An exposed, largely helical surface that mixes greasy side chains with charged ones poses a double problem: a binder has to shield the nonpolar atoms from water without stranding the neighbouring charges away from solvent or a partner. The site on this target, a bacterial prophage protein, was such a surface, with more acidic groups than basic ones, and the binder was a nanobody. Nothing described here was made or assayed, so all structures and effects on binding are predictions.

Target sequence: MRDFTLRFSDKADFRAFLRKLNWEEDEELQNAILVDEIGFTFSESGVSADGEPEYTRDEGYFVNIRLLDDGFDESVFREWVVTPERPLREWF

Starting nanobody: QVQLQESGGGLVQAGGSLRLSCAASERTSGIISMGWYRQAPGKEREFVATINFIGSTKYADSVKGRFTISRDNAKNTVYLQMNSLKPEDTAVYYCAADDIRLPEPYTYWGQGTQVTVSS

Predicted complex (target, then binder):
């Protein structure tokens, strides 16, 4: 199994990626790759005058994937793969 | 830039077999699917078979049970084994590849290889 974090510009870009894969019509593909759609994330950017944390939306729309077979050509995803400094979400 | 080169076409008697090969350039990164299309004289190009990056295959009804598509990932090569050939299989066979980075499906095409099935 191999895990990747992908970054897209927005949800529409991710949906275009899925359409290009023919994801919704391909049951074998759906069974071979687990998808965890994270979406937009936020980072603490400072503290308000009231002492409360302030947040800025991070660039990008994030999706975790898990490839369940070692034979897949993961280079298909390479343009979108990122390595975030902080874990976005962990698999169970 | 992906370049595709077909081989294996030729003349064969009805009931015979041929194996087509399509070699992709070393730049196969991003190719989600490769497949075969064919065009007989005076007809539109038609779908024959595809195989995607996880090994899932699809076939036109007219070739199911007779043709088998396969892929050798190490060689970036796709094969079409054609058995029980019929005169109506006569066509130019084209290899095509679908790049995930491009919006249009099947942007890359080979030059084609002639398959002729005699009675």
């Amino acid at each position: 199994m191999r895990d990747f974090t992908l970054r897209f510009s927005d949800k529409a870009d991710f949906r275009a990626f899925l359409r290009k894969l023919n994801w919704e019509e391909d049951e074998e593909l759906q069974n071979a790759i687990l998808v965890d759609e994270i979406g937009f994330t936020f980072s603490e950017s400072g503290v308000s005058a009231d002492g409360e944390p302030e947040y800025t939306r991070d660039e990008g729309y994030f999706v975790n994937i898990r490839l369940l077979d070692d034979g897949f050509d993961e280079s298909v995803f390479r343009e979108w793969v990122v390595t975030p400094e902080r874990p976005l979400r962990e698999w169970f | 830039q992906v370049q595709l080169q077909e081989s294996g076409g030729g003349l064969v008697q009805a009931g015979g077999s041929l194996r087509l090969s399509c070699a992709a350039s070393e730049r196969t990164s991003g190719i989600i699917s490769m497949g075969w299309y064919r065009q007989a004289p005076g007809k539109e190009r038609e779908f024959v078979a595809t195989i995607n990056f996880i090994g899932s295959t699809k076939y036109a009804d007219s070739v199911k049970g007779r043709f088998t598509i396969s892929r050798d990932n190490a060689k970036n090569t796709v094969y079409l084994q054609m058995n029980s050939l019929k005169p109506e299989d006569t066509a130019v066979y084209y290899c095509a590849a679908d790049d995930i980075r491009l919006p249009e499906p099947y942007t890359y095409w080979g030059q084609g290889t002639q398959v002729t099935v005699s009675s």

Residues are numbered sequentially along each chain, with no antibody numbering scheme. Each variant was built on, and compared with, the best design up to that point, called the reference.

D98E, in CDR3, left computed binding about where it was. The binder's Asp98 formed a salt bridge with the target's Lys20, and the longer glutamate kept that bridge while also resting against the lysine. The binder's Ile100 gained contact with the same lysine, but its Asp99 lost a backbone hydrogen bond to it. The extra methylene seemed only to reshuffle an existing arrangement, and the starting design remained the reference.

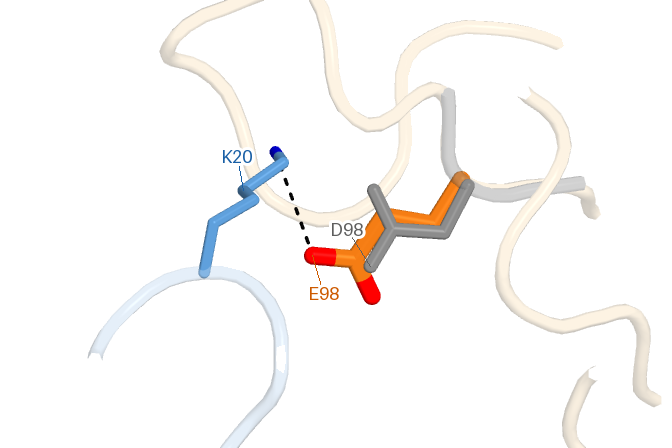
D98E is shown beside the target's Lys20, with the old side chain in gray, the new one in orange and the target in blue. Here and below, any dashes link polar atoms that lie close in one sampled model; a bond that most other predictions lack is treated as absent in the text.

With I54Y, in CDR2, computed binding went down. The isoleucine lay against the target's Glu28, Leu29 and Phe72. Tyrosine kept those neighbours, reached the target's Ala32 and Asp69, and hydrogen-bonded to the latter. Meanwhile the binder's Phe53 came away from the target's Ile33, and its Ser56 stopped packing against the target's Glu28. The ring probably bought its new contacts by unseating the loop around it.

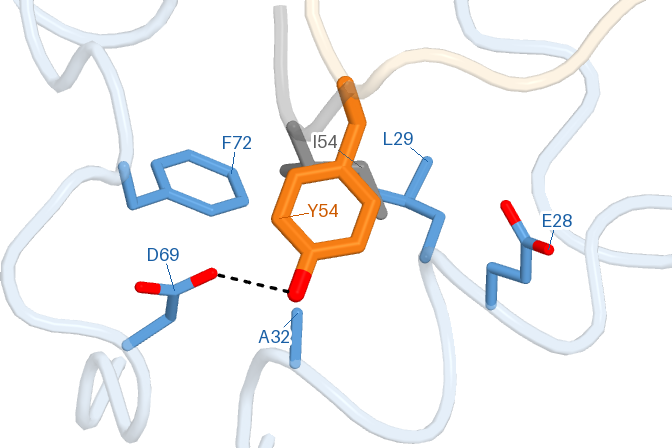
I54Y is shown with the target's Glu28, Leu29, Ala32, Asp69 and Phe72.

Computed binding was essentially unchanged by P105Y, in CDR3. The proline only grazed the target's Lys20, and tyrosine found no lasting partner. The binder's Glu104 gained a salt bridge to the target's Arg19 and, along with its Ile100, settled against the target's Lys20, while its Asp98 lost the bridge to that lysine. These changes may simply have cancelled.

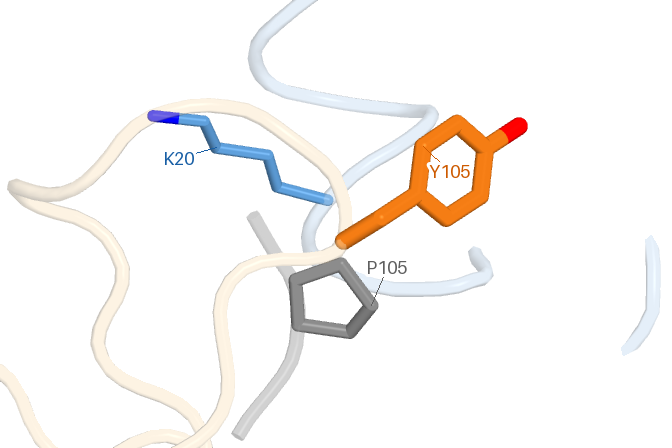
P105Y is shown near the target's Lys20.

N52L, in CDR2, sent computed binding down. The binder's Asn52 had hydrogen-bonded to the target's Asp26, which a leucine side chain cannot do. The variant could not be placed reliably on the target, however, so the contacts could not establish the cause.

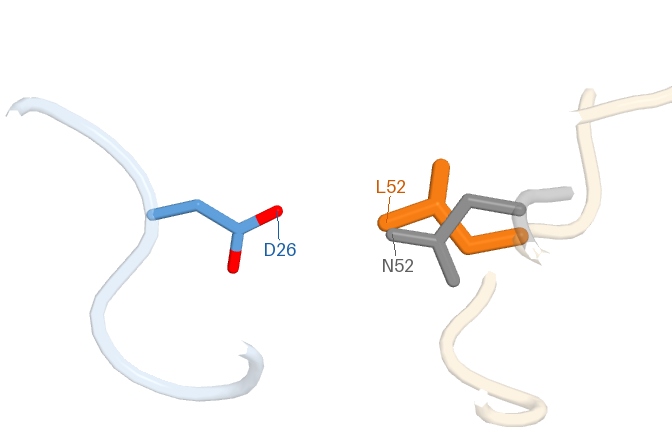
N52L is shown with the target's Asp26.

For N52T, at the same position, computed binding held about level. Threonine also gave up the bond to the target's Asp26. Elsewhere, the binder's Phe53 and Asn73 gained contact with the target's Asp73, including a hydrogen bond between backbones for the phenylalanine, while its Ile32 and Ser56 lost some packing. The original bond thus looked dispensable, at least with a small polar replacement. The reference kept its asparagine.

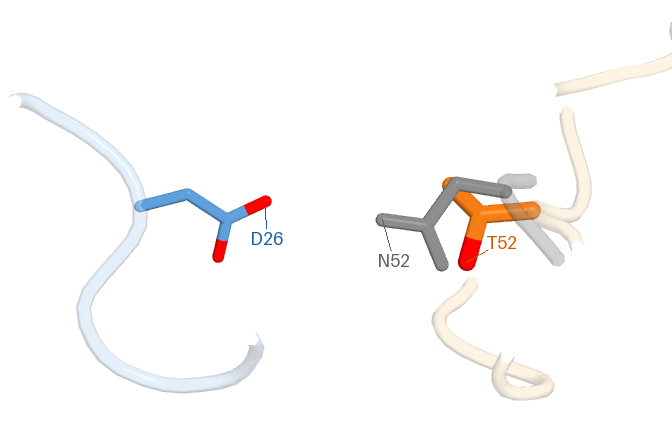
N52T is shown with the target's Asp26.

Computed binding went down steeply with F53N, also in CDR2. The phenylalanine ring had sat among the target's Leu21, Leu29, Ile33, Val76 and Phe77, a thoroughly hydrophobic cluster. With asparagine, no dependable model of the complex emerged. A short amide would leave much of that space empty and find little to hydrogen-bond with, so the mutation most likely removed an anchor.

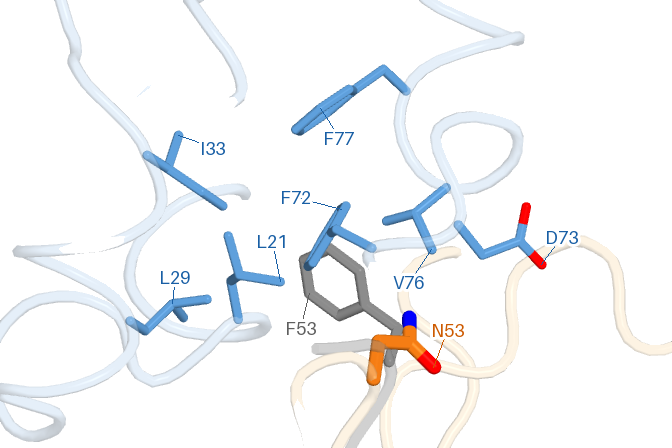
F53N is shown among the target's Leu21, Leu29, Ile33, Phe72, Asp73, Val76 and Phe77.

With S29Y, in CDR1, computed binding went up. Serine had scarcely reached the target's Ser75, whereas tyrosine lay against both that residue and the target's Arg78. The binder's framework Arg71 also gained a salt bridge to the target's Asp73, and its Asn52 lost the bond to the target's Asp26. An aromatic face suits the long side chain of arginine, and covering this unused surface plausibly explained the gain. This variant became the reference.

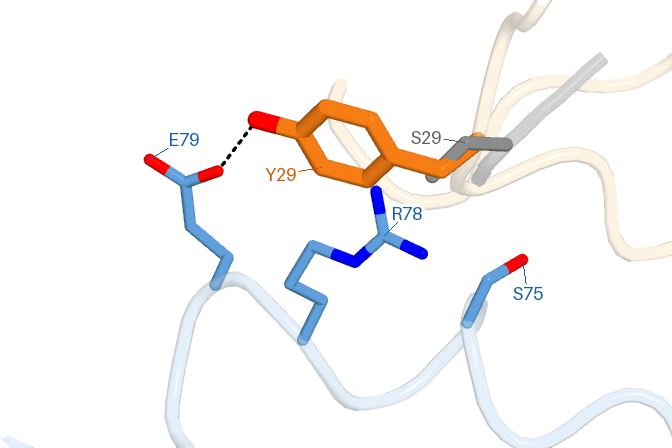
S29Y is shown with the target's Ser75, Arg78 and Glu79.

I100F, in CDR3, drove computed binding far down. In the reference, the isoleucine nestled among the target's Phe17, Lys20, Leu21, Val76 and Trp80. The variant had no trustworthy placement, leaving no new contacts to inspect. Since phenylalanine is also hydrophobic, the likelier trouble was its shape.

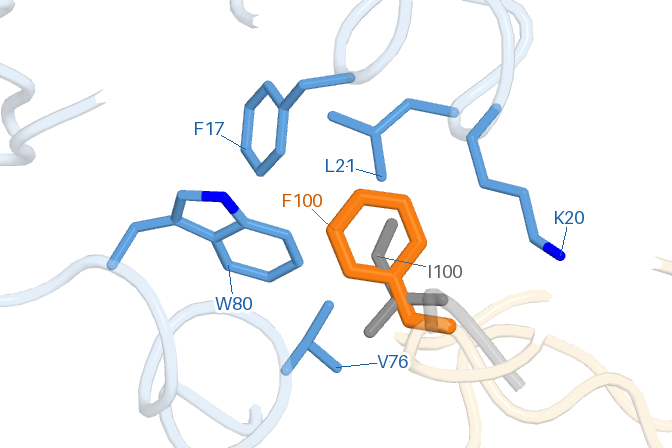
I100F is shown among the target's Phe17, Lys20, Leu21, Val76 and Trp80.

I31L, in CDR1, brought computed binding up. Both isomers merely brushed the target's Asp73 and Val76, so their own contacts did not explain the difference. The binder's Tyr29 now also leaned on the target's Glu79, which suggested that moving the side-chain branch let the loop sit more favorably. Leu31 joined Tyr29 in the reference.

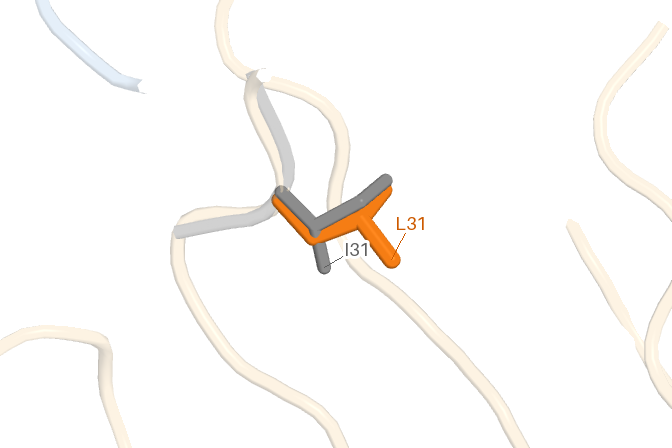
I31L is shown with no target residue near enough to be drawn.

Under I32W, the neighbouring CDR1 mutation, computed binding went down sharply. Isoleucine touched the target's Lys20 and Leu21, and tryptophan added the target's Val76. But the binder's Tyr29 no longer packed against the target's Glu79, and backbone hydrogen bonds from its Gly30 and Phe53 to the target's Ser75 and Asp73, respectively, disappeared. The indole apparently acted as a wedge, disturbing CDR1 and CDR2 together.

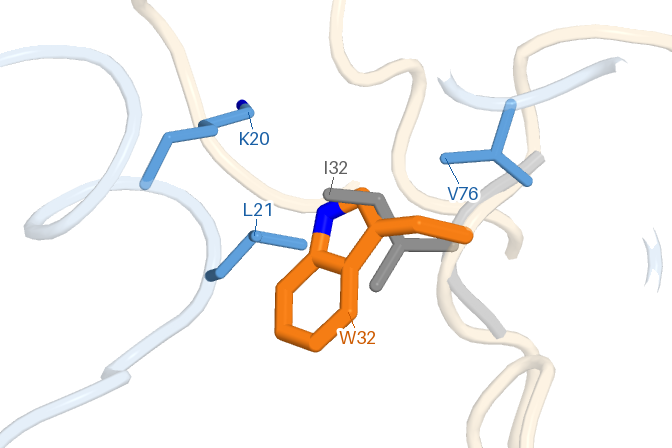
I32W is shown with the target's Lys20, Leu21 and Val76.

N52F took computed binding a long way down. By now the binder's Asn52 only skimmed the target's Asp26, and phenylalanine made no stable contact. The binder's Tyr29 lost its packing and hydrogen bond with the target's Glu79, and its Arg71 lost the bridge to the target's Asp73. Taken with threonine and leucine, this suggested a position that accepted small polar residues and suffered increasingly from hydrophobic bulk.

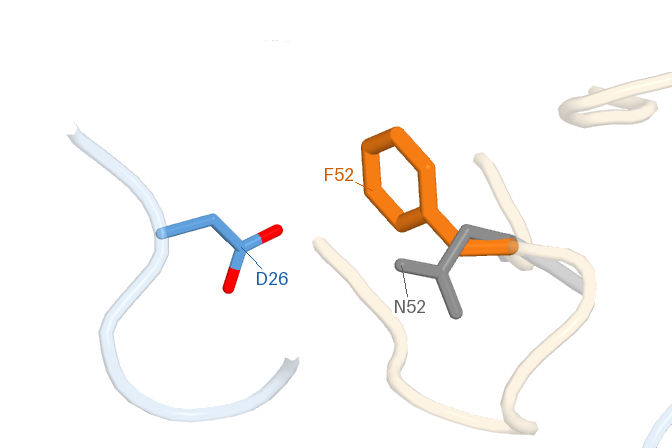
N52F is shown with the target's Asp26.

Computed binding went down heavily with I100L. Leucine still met the target's Phe17, Lys20, Leu21 and Trp80, but missed its Val76. Farther away, the binder's Tyr29, Gly30 and Asn73 lost hydrogen bonds to the target's Glu79, Ser75 and Gly71, respectively. As both an isomer and an aromatic had fared badly, isoleucine's branch near the backbone probably mattered for seating the whole nanobody.

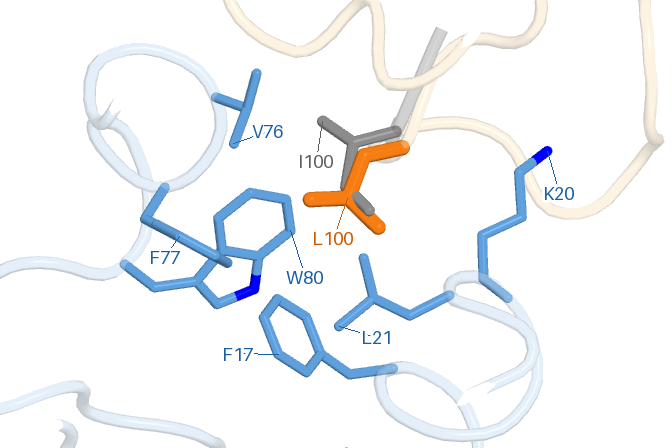
I100L is shown among the target's Phe17, Lys20, Leu21, Val76, Phe77 and Trp80.

When G55N was introduced in CDR2, computed binding went up. Glycine had made no persistent contact, while asparagine hydrogen-bonded to the backbone of the target's Gly71, in a loop. The binder's Arg71 bonded to that backbone too, abandoning its salt bridge to the target's Asp73, and the binder's Asn73 let go of it. The binder's Ile54 and Lys75 also gained packing against the target's Ala32 and Asp73, respectively. Loops often expose unpaired peptide groups, so an amide was a plausible fit here. The mutation was carried into the reference alongside S29Y/I31L.

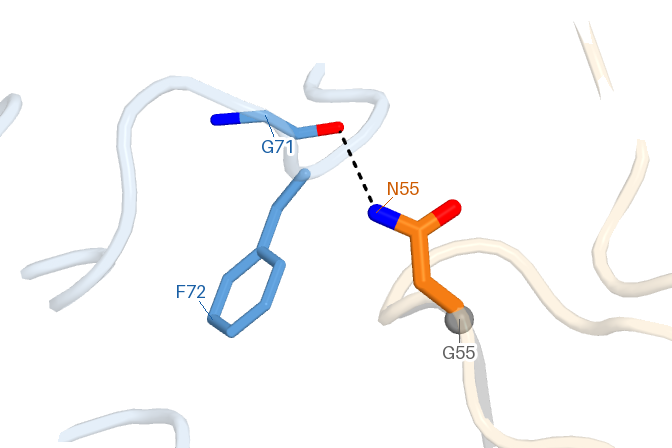
G55N is shown with the target's Gly71 and Phe72.

S56F, one residue along, moved computed binding down. The serine hydroxyl had hydrogen-bonded to the target's Glu28, whereas phenylalanine could only lie against it. Among other shifts, the binder's Arg71 swung back from the target's Gly71 to its Asp73, and the binder's Tyr29 and Lys75 lost packing. Replacing a carboxylate's polar partner with a greasy ring was probably a poor trade.

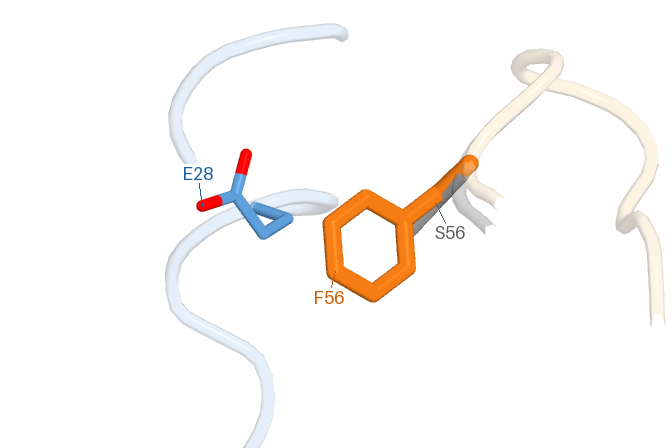
S56F is shown with the target's Glu28.

With I54W, computed binding went far down. Isoleucine touched the target's Glu28, Leu29, Ala32 and Phe72, of which tryptophan retained only Leu29 and Phe72. In CDR1, the binder's Tyr29 and Gly30 lost their holds on the target's Glu79 and Ser75. Tyrosine had already hurt here, so this patch seemed to prefer a compact aliphatic group to a large ring.

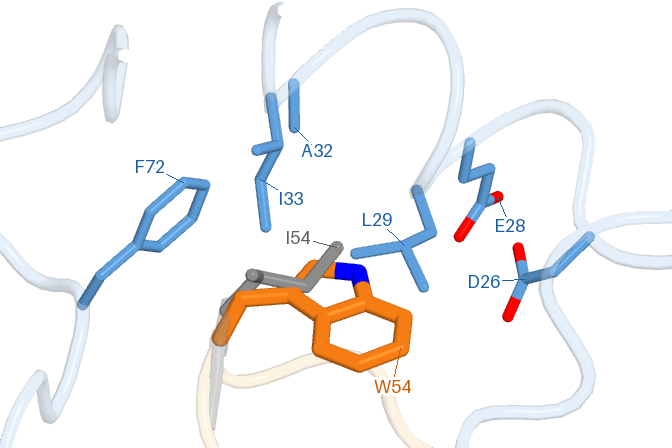
I54W is shown with the target's Asp26, Glu28, Leu29, Ala32, Ile33 and Phe72.

G30D, in CDR1, pushed computed binding down severely. The glycine backbone had hydrogen-bonded to the target's Ser75, and aspartate instead formed a salt bridge with the target's Arg78. The binder's Tyr29 came off the target's Glu79, and its Arg71 lost the bond to the target's Gly71. Glycine may have allowed a close approach or backbone conformation that was worth much more than the new ion pair.

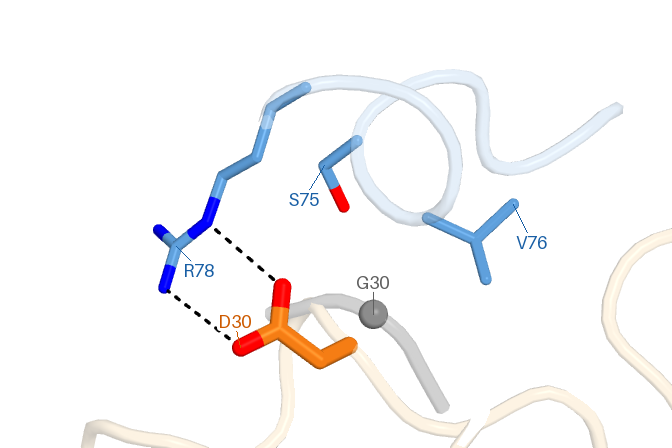
G30D is shown with the target's Ser75, Val76 and Arg78.

Computed binding went down with D98K. The salt bridge to the target's Lys20 vanished, and the new lysine found no regular partner. The target's lysine gained a backbone hydrogen bond from the binder's Ile100 but lost one from its Glu104, and the binder's Arg101 lost its bridge to the target's Glu79. Given that glutamate had been tolerated, negative charge appeared to matter more here than length.

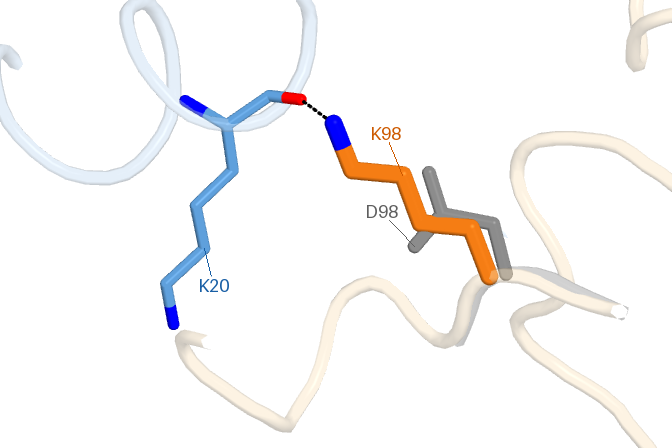
D98K is shown with the target's Lys20.

R101E, another charge reversal in CDR3, sent computed binding down by a wide margin. Arginine had both packed against the target's Glu79 and paired with its charge, whereas glutamate put two carboxylates close together. The binder's Tyr29 lost its hydrogen bond to that same target residue, and its Phe53 and Ile54 lost some packing, although its Asn73 regained the bond to the target's Gly71. Repulsion in place of attraction was the simplest reading.

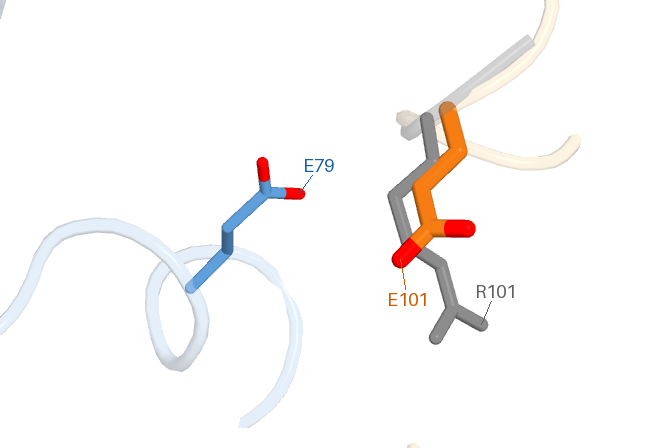
R101E is shown with the target's Glu79.

The best design overall was S29Y/I31L/G55N, whose computed binding was far above that of the starting nanobody and whose interface was predicted with confidence.

Final nanobody: QVQLQESGGGLVQAGGSLRLSCAASERTYGLISMGWYRQAPGKEREFVATINFINSTKYADSVKGRFTISRDNAKNTVYLQMNSLKPEDTAVYYCAADDIRLPEPYTYWGQGTQVTVSS

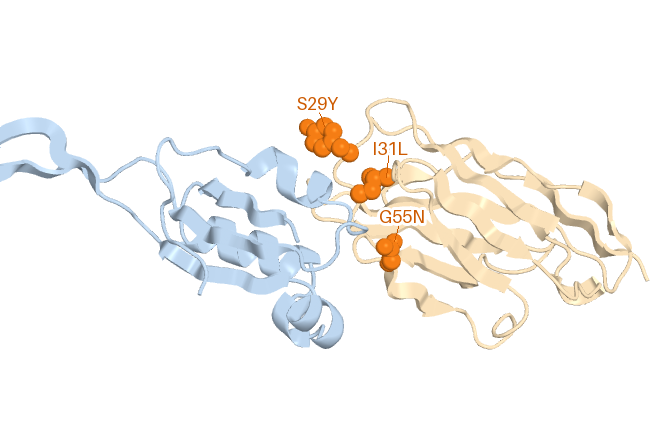
The whole final complex is shown with the target in pale blue, the binder in pale orange and the side chains changed by S29Y/I31L/G55N as orange spheres.

The predictions favored a closely fitted hydrophobic centre. That meant the binder's aromatic Phe53 in the cluster around the target's Leu21, Leu29 and Phe77, specifically isoleucine at binder position 100 against the target's Phe17 and Trp80, and compact aliphatic side chains at binder positions 32 and 54. Around this centre they favored matched polar groups: an acid at binder position 98 for the target's Lys20, arginine at 101 for the target's Glu79, and a small hydroxyl at 56 for the target's Glu28.

The predicted gains came at the rim, from the binder's Tyr29 against the target's Arg78 and Glu79, its Leu31 apparently acting indirectly, and its Asn55 reaching the target's loop backbone. The models argued for keeping glycine at binder position 30 and a small polar residue at 52. They argued against reversing paired charges or forcing large rings into the centre, where a side chain could gain contacts of its own while costing its neighbours theirs.